Biochemist: What surface does this nanobody cover on its target, riboflavin kinase from Bacillaceae?

The target sequence is: MRENEYLNLPDLQFFLWCQKNYRINKGVFNTIDNWFYTNGVVSIIHRRIYILAFLEFVKREDADFKKRKYIRFGNGGLSKKLHQFMNEIMEQ

The starting nanobody is: QLQLVESGGGLVQAGGSMRLSCAASGTIKPKMYGWHRQAPGKQRELVAKILAGVTIYDDSVKGRFTISRDNTKNTVYLQMNSLKVEDTAVYYCAAYSPSRDTPAYWGQGTQVTVSS

Structural biologist: It covers a helical face bearing the target's H46, I49, Y50 and A53, the loop just before it, and residues near both ends of the chain. Numbering is sequential along each chain, with no antibody scheme. The structures are computed, and each edit's effect is inferred from predictions rather than measured.

Biochemist: The first step is M32->L in the binder's CDR1, where methionine rests against target H46, I49 and Y50. Would the variant bind better or worse than the parent, meaning our best design so far?

Structural biologist: Neither; predicted binding is about the same, so the parent stays. Leucine keeps target H46 and I49 but loses Y50. A similarly sized hydrophobic side chain seems an adequate substitute.

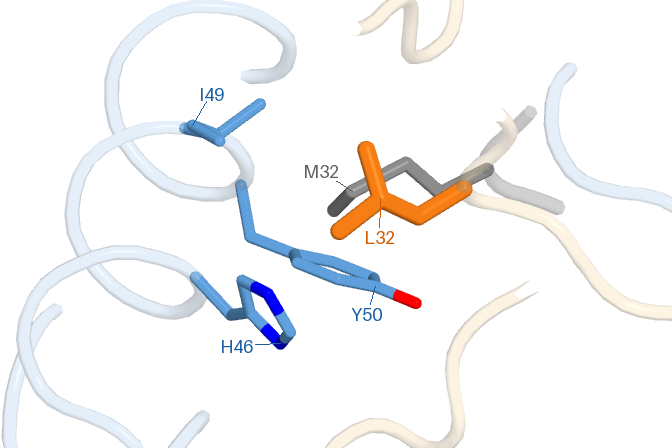
Binder edit M32->L, with the old side chain in gray, the new one in orange, and target H46, I49 and Y50 in blue. The close-ups each come from a single predicted structure, whose polar contacts are dashed; the discussion ignores those that don't recur across predictions.

Biochemist: In CDR2, I56 lies against target N4 and I49. Would I56->L make the binder better?

Structural biologist: Probably not; it looks unchanged, and isoleucine stays. Leucine keeps target N4 and trades I49 for L7, while binder K31 picks up target I89. Exchanging one hydrophobic neighbour for another may simply balance out.

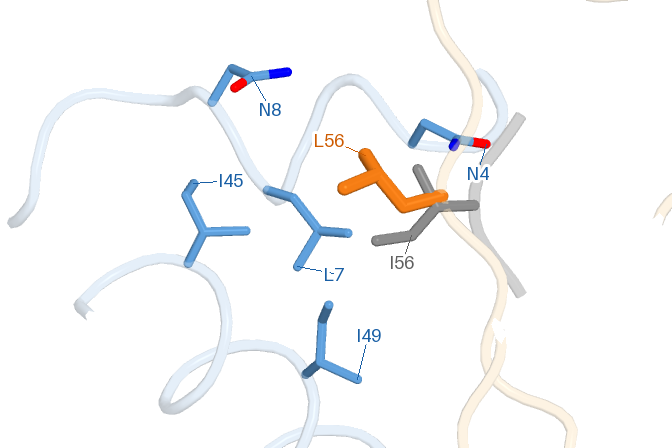
Binder edit I56->L beside target N4, L7 and I49.

Biochemist: Neither I28 nor K29 in CDR1 has a consistent partner on the target. Are I28->S and K29->N together tolerated without loss of affinity?

Structural biologist: Yes, with predicted affinity unchanged, though the pair is not carried forward. Binder S28 remains free, N29 hydrogen-bonds to target E91, and binder K31 also meets that glutamate. Binder N71 loses target Q92, which may offset those gains.

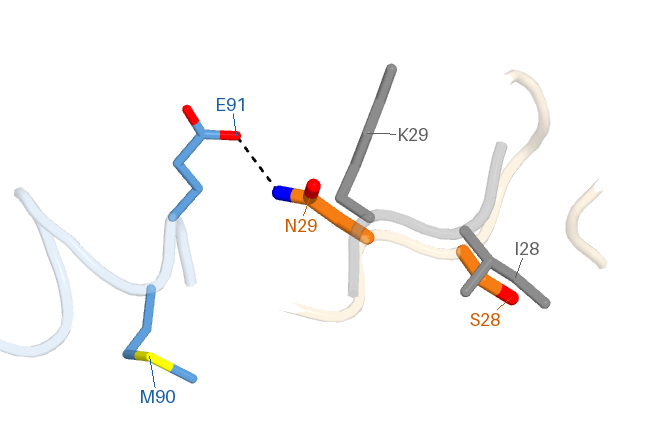
Binder edits I28->S and K29->N with target M90 and E91.

Biochemist: A52 in CDR2 only grazes target A53, I89 and M90. Would A52->V bind better or worse than the parent?

Structural biologist: About the same in the prediction, so we keep alanine. Valine settles against target I89, and binder K62 gains a hydrogen bond to target N4. A little more hydrophobic contact here apparently adds little.

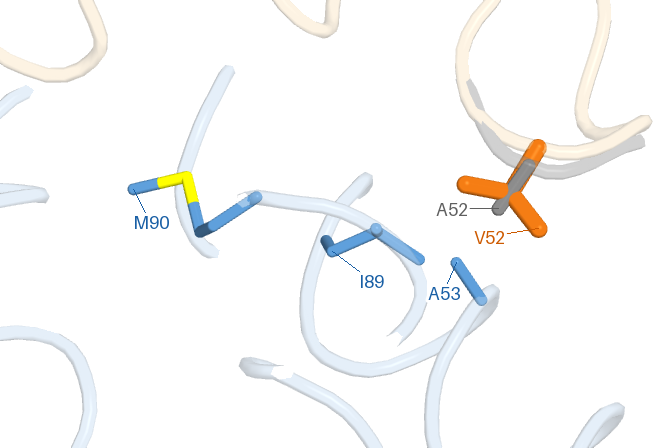
Binder edit A52->V near target A53, I89 and M90.

Biochemist: Back to binder M32 and its contacts with target H46, I49 and Y50. Would M32->S improve the design?

Structural biologist: Probably not; it looks far worse and is dropped. The nanobody cannot be placed reliably, so there are no new contacts to describe. Serine is likely too short and polar to cover the patch that methionine and leucine reach.

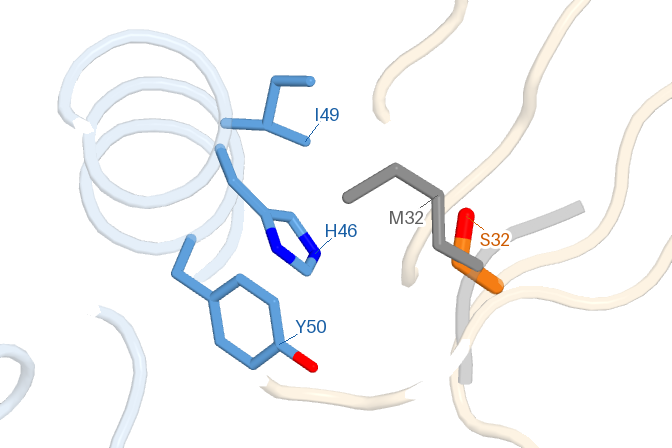
Binder edit M32->S with target H46, I49 and Y50.

Biochemist: In CDR2, V54 touches target A53, and binder Y57 touches target E3. Are V54->Q and Y57->E tolerated together?

Structural biologist: No, affinity is predicted to fall, and the parent stands. The variant's position on the target is uncertain. Glutamine puts a polar group at a hydrophobic contact, and glutamate may repel target E3, but either edit or both could be responsible.

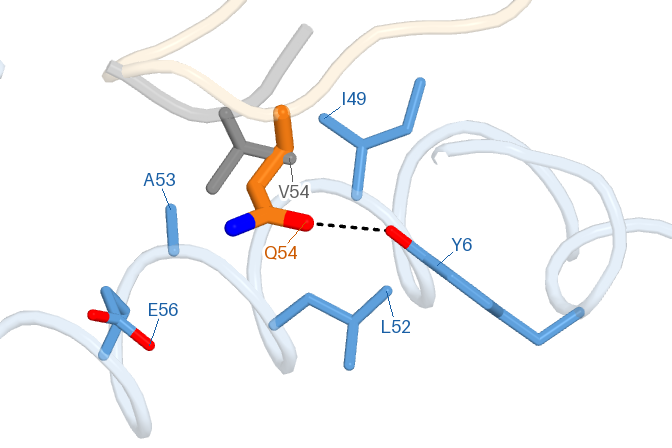
Binder edit V54->Q with target I49, L52, A53 and E56.

Biochemist: What about M32->T, again replacing the methionine against target H46, I49 and Y50? Better or worse than the parent?

Structural biologist: Predicted binding is far worse, so methionine stays. No dependable binding geometry emerges. Threonine has a methyl group, but like serine it is short and polar. Taken with leucine, this suggests the position needs both reach and hydrophobicity.

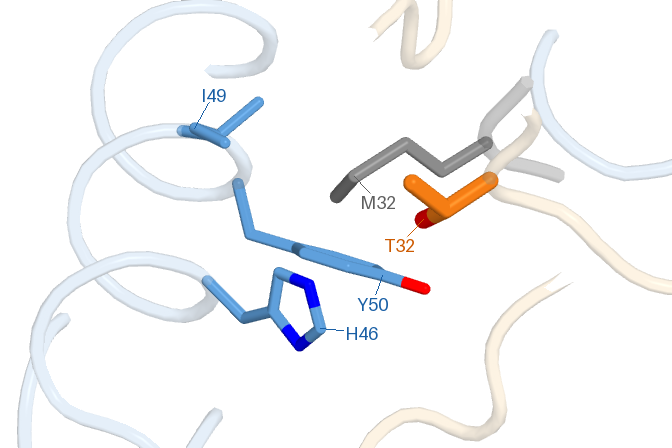
Binder edit M32->T with target H46, I49 and Y50.

Biochemist: Binder T55 in CDR2 brushes target E3, and S97 in CDR3 has a backbone hydrogen bond to target H46. Would T55->R with S97->D help?

Structural biologist: Probably not; the design looks unchanged, and neither edit is kept. Binder R55 finds no stable partner, D97 only skims target H46, and binder K62 loses target E3. The contacts don't explain why these losses cost so little.

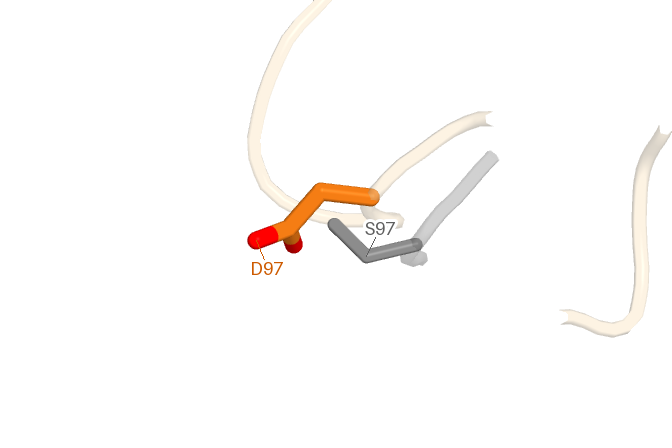
Binder edit S97->D, with no target residue close enough to be drawn.

Biochemist: G53 in CDR2 makes no lasting contact with the target. Is G53->S tolerated without loss of affinity?

Structural biologist: Yes, and predicted affinity even improves, so this becomes the parent. Serine lightly touches target E56 and R60, and framework residue D59 of the binder gains a salt bridge with target R2. A small hydroxyl suits those charged neighbours, and replacing glycine may also steady the loop.

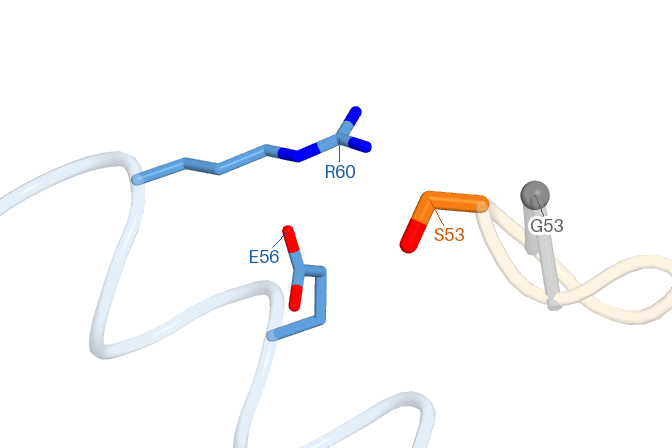
Binder edit G53->S beside target E56 and R60.

Biochemist: Binder K31 in CDR1 lies against target M86 and M90, while binder A52 still grazes target A53, I89 and M90. Would K31->G with A52->R bind better or worse than this new parent?

Structural biologist: Neither; expected binding is about the same, and the parent stays. Binder G31 only brushes target I89. The arginine lies along target F57, F85 and I89 and forms a salt bridge with E88, while binder V54 gains target I49. These gains may compensate for removing the lysine, though the paired edits leave that open.

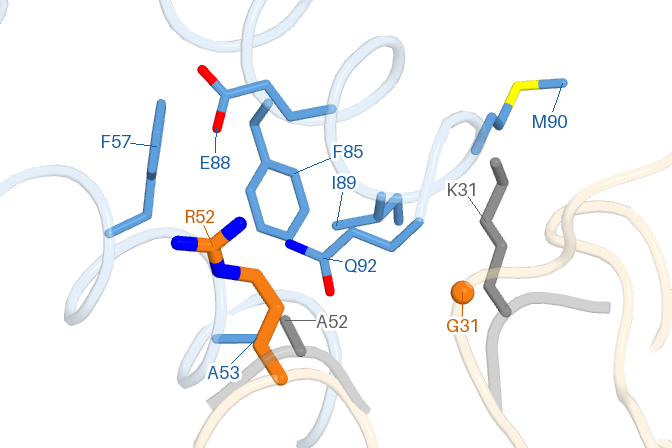
Binder edits K31->G and A52->R with target F57, F85, E88, I89 and M90.

Biochemist: In CDR3, Y96 leans on target H46, and binder S99 just reaches target G40, V42 and S43. Would Y96->K with S99->M make the binder better?

Structural biologist: Probably not; it looks far worse, and both are discarded. The modelled complex is too uncertain to read contacts from. Losing an aromatic ring against the histidine could hurt, as could crowding the target loop with methionine. The two effects cannot be separated here.

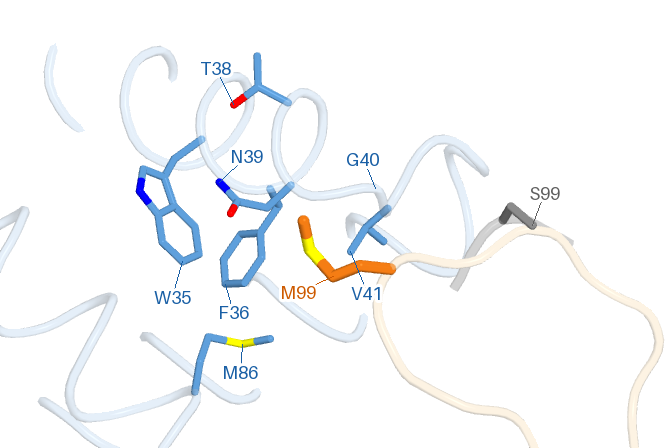
Binder edit S99->M, laid onto the parent's pose, with target F36, N39, G40 and V41.

Biochemist: Binder K29 still has no regular partner, and binder S97 has its backbone hydrogen bond to target H46. Are K29->N and S97->T tolerated together?

Structural biologist: Yes, and predicted affinity improves greatly, so both join S53 in the parent. Binder N29 only brushes target E91 and Q92. Threonine keeps the backbone bond and adds contact with target Q92. Binder K31 and L51 gain target I89, binder P98 moves from target V41 to Y50, and binder N71 lets go of target Q92.

Threonine's branched side chain may help seat CDR3. K29->N makes no clear difference when paired with I28->S, but that involves another parent, so neither edit can take sole credit.

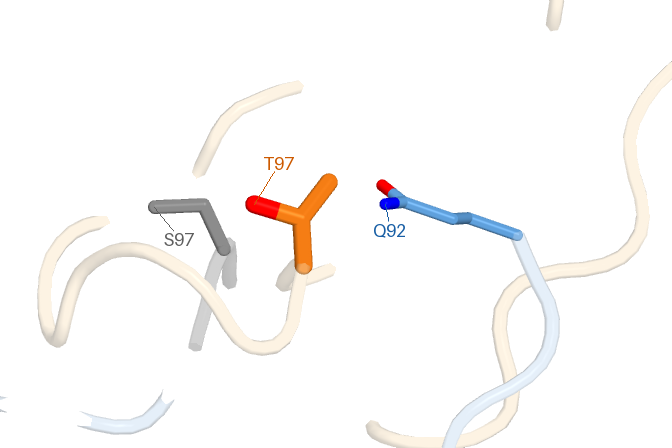
Binder edit S97->T beside target Q92.

Biochemist: The binder's K49, in CDR2, makes only glancing contact with the target's I49. Would K49->I bind better or worse?

Structural biologist: Far worse, by prediction, so lysine stays. The new isoleucine does meet target I49, but the whole nanobody shifts. Binder E45 and D58 gain hydrogen bonds to target N4, and binder V54 trades target L52 for E56. Binder L51 loses target I49, and binder I56 loses target L7. One added hydrophobic contact seems to come at the expense of the surrounding fit.

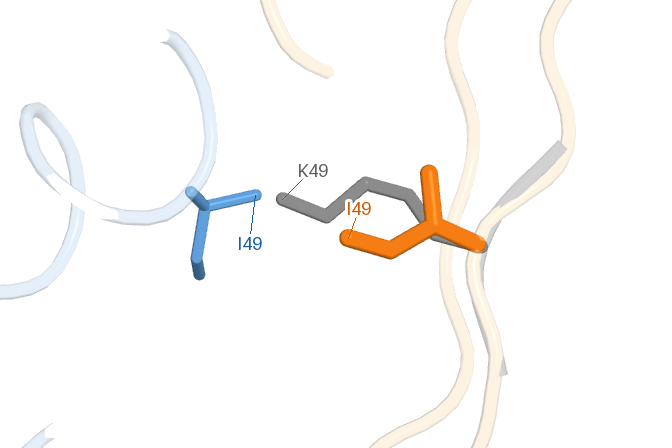
Binder edit K49->I beside target I49, with the parent laid onto the variant's pose.

Biochemist: Binder I56 now sits against target N4, L7 and I49. Would I56->F be an improvement?

Structural biologist: Probably not; it looks far worse and is not kept. Phenylalanine retains target N4 and L7 but loses I49. Binder K49 gains a hydrogen bond to target H46, binder V54 gains target I49, and binder D101 loses target H46. Leucine at position 56 also gives up target I49, without penalty in the earlier parent, so the ring's bulk or shape is the likelier problem.

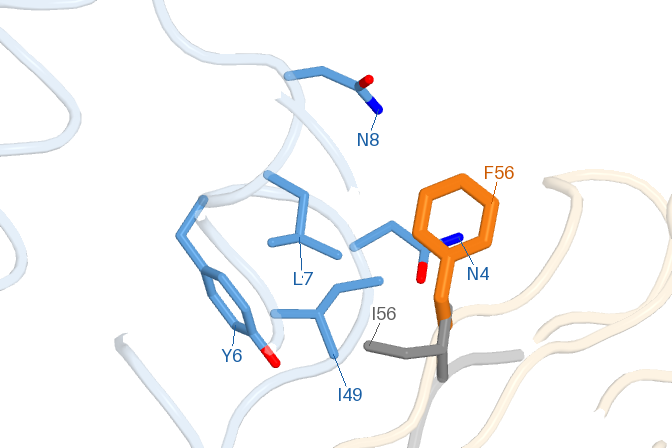
Binder edit I56->F with target N4, L7 and I49.

Biochemist: In CDR2, L51 nestles among target I49, Y50, A53 and I89, and binder V54 meets target L52 and A53. Are L51->I and V54->A tolerated without loss of affinity?

Structural biologist: No, the predicted loss is large, and the parent is retained. The variant has no trustworthy placement. Isoleucine branches closer to the backbone than leucine, and alanine is smaller than valine, so either could spoil the fit against the helix despite remaining nonpolar.

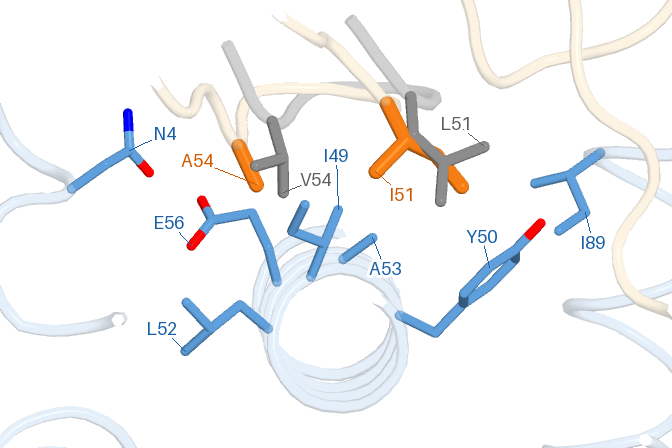
Binder edits L51->I and V54->A with target I49, Y50, L52, A53 and I89.

Biochemist: P30 in CDR1 hardly reaches target E91 and Q92. Would P30->A bind better or worse than the parent?

Structural biologist: It is predicted to bind far worse, so proline stays. Alanine has no persistent target contact, but losing so light a touch hardly explains the result. Proline's constrained backbone may hold CDR1 in a shape that presents binder K31 and M32.

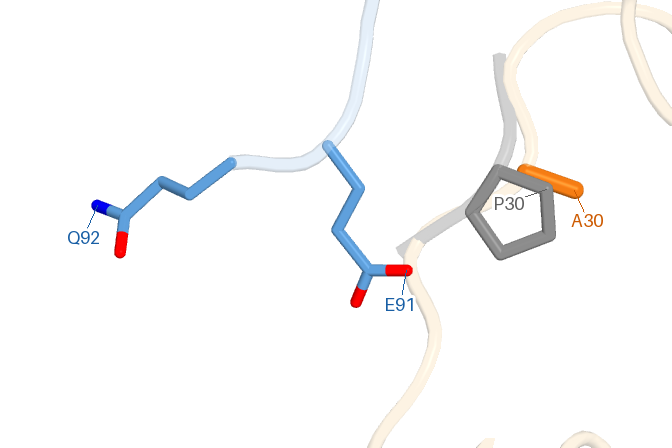
Binder edit P30->A near target E91 and Q92.

Biochemist: Which design comes out best overall?

Structural biologist: The one carrying K29->N, G53->S and S97->T. It is predicted to bind far better than the start, with a confidently modelled interface.

Its sequence is: QLQLVESGGGLVQAGGSMRLSCAASGTINPKMYGWHRQAPGKQRELVAKILASVTIYDDSVKGRFTISRDNTKNTVYLQMNSLKVEDTAVYYCAAYTPSRDTPAYWGQGTQVTVSS

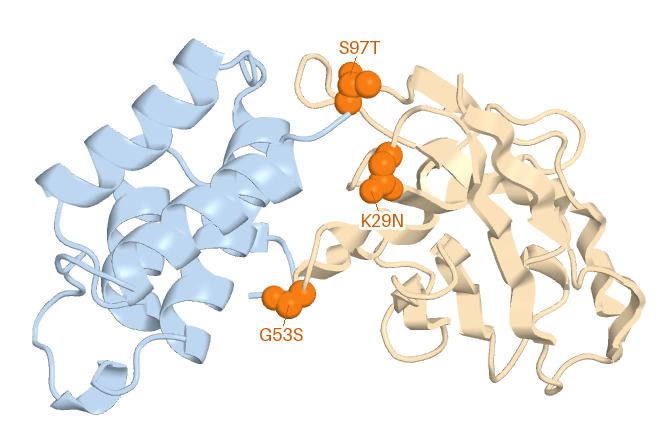
The whole final complex, with the target in pale blue, the binder in pale orange, and side chains that differ from the start as orange spheres.

Biochemist: So what does this target want from a binder?

Structural biologist: The predictions favor closely fitted hydrophobic side chains over the target helix from H46 to A53, extending to L7 and I89. On the binder, that means methionine or leucine at 32, isoleucine or leucine at 56, and keeping the pair L51 and V54.

In the best model, CDR3 surrounds target H46 with binder Y96 and backbone hydrogen bonds from T97 and R100, while binder P98 rests on target Y50, M90 and Q92. Polar contacts border this core: binder S53 and D101 hydrogen-bond to target R60 and S43, respectively, and binder K31 and D59 form salt bridges with target E91 and R2. Serine is favored over glycine at binder position 53, and N29 with T97 is favored as a pair.

The predictions argue against short polar residues at binder position 32, phenylalanine at 56, and the pairs Q54 with E57, K96 with M99, and I51 with A54. They also favor keeping binder P30 and K49, which appear to support the fit despite making little contact themselves.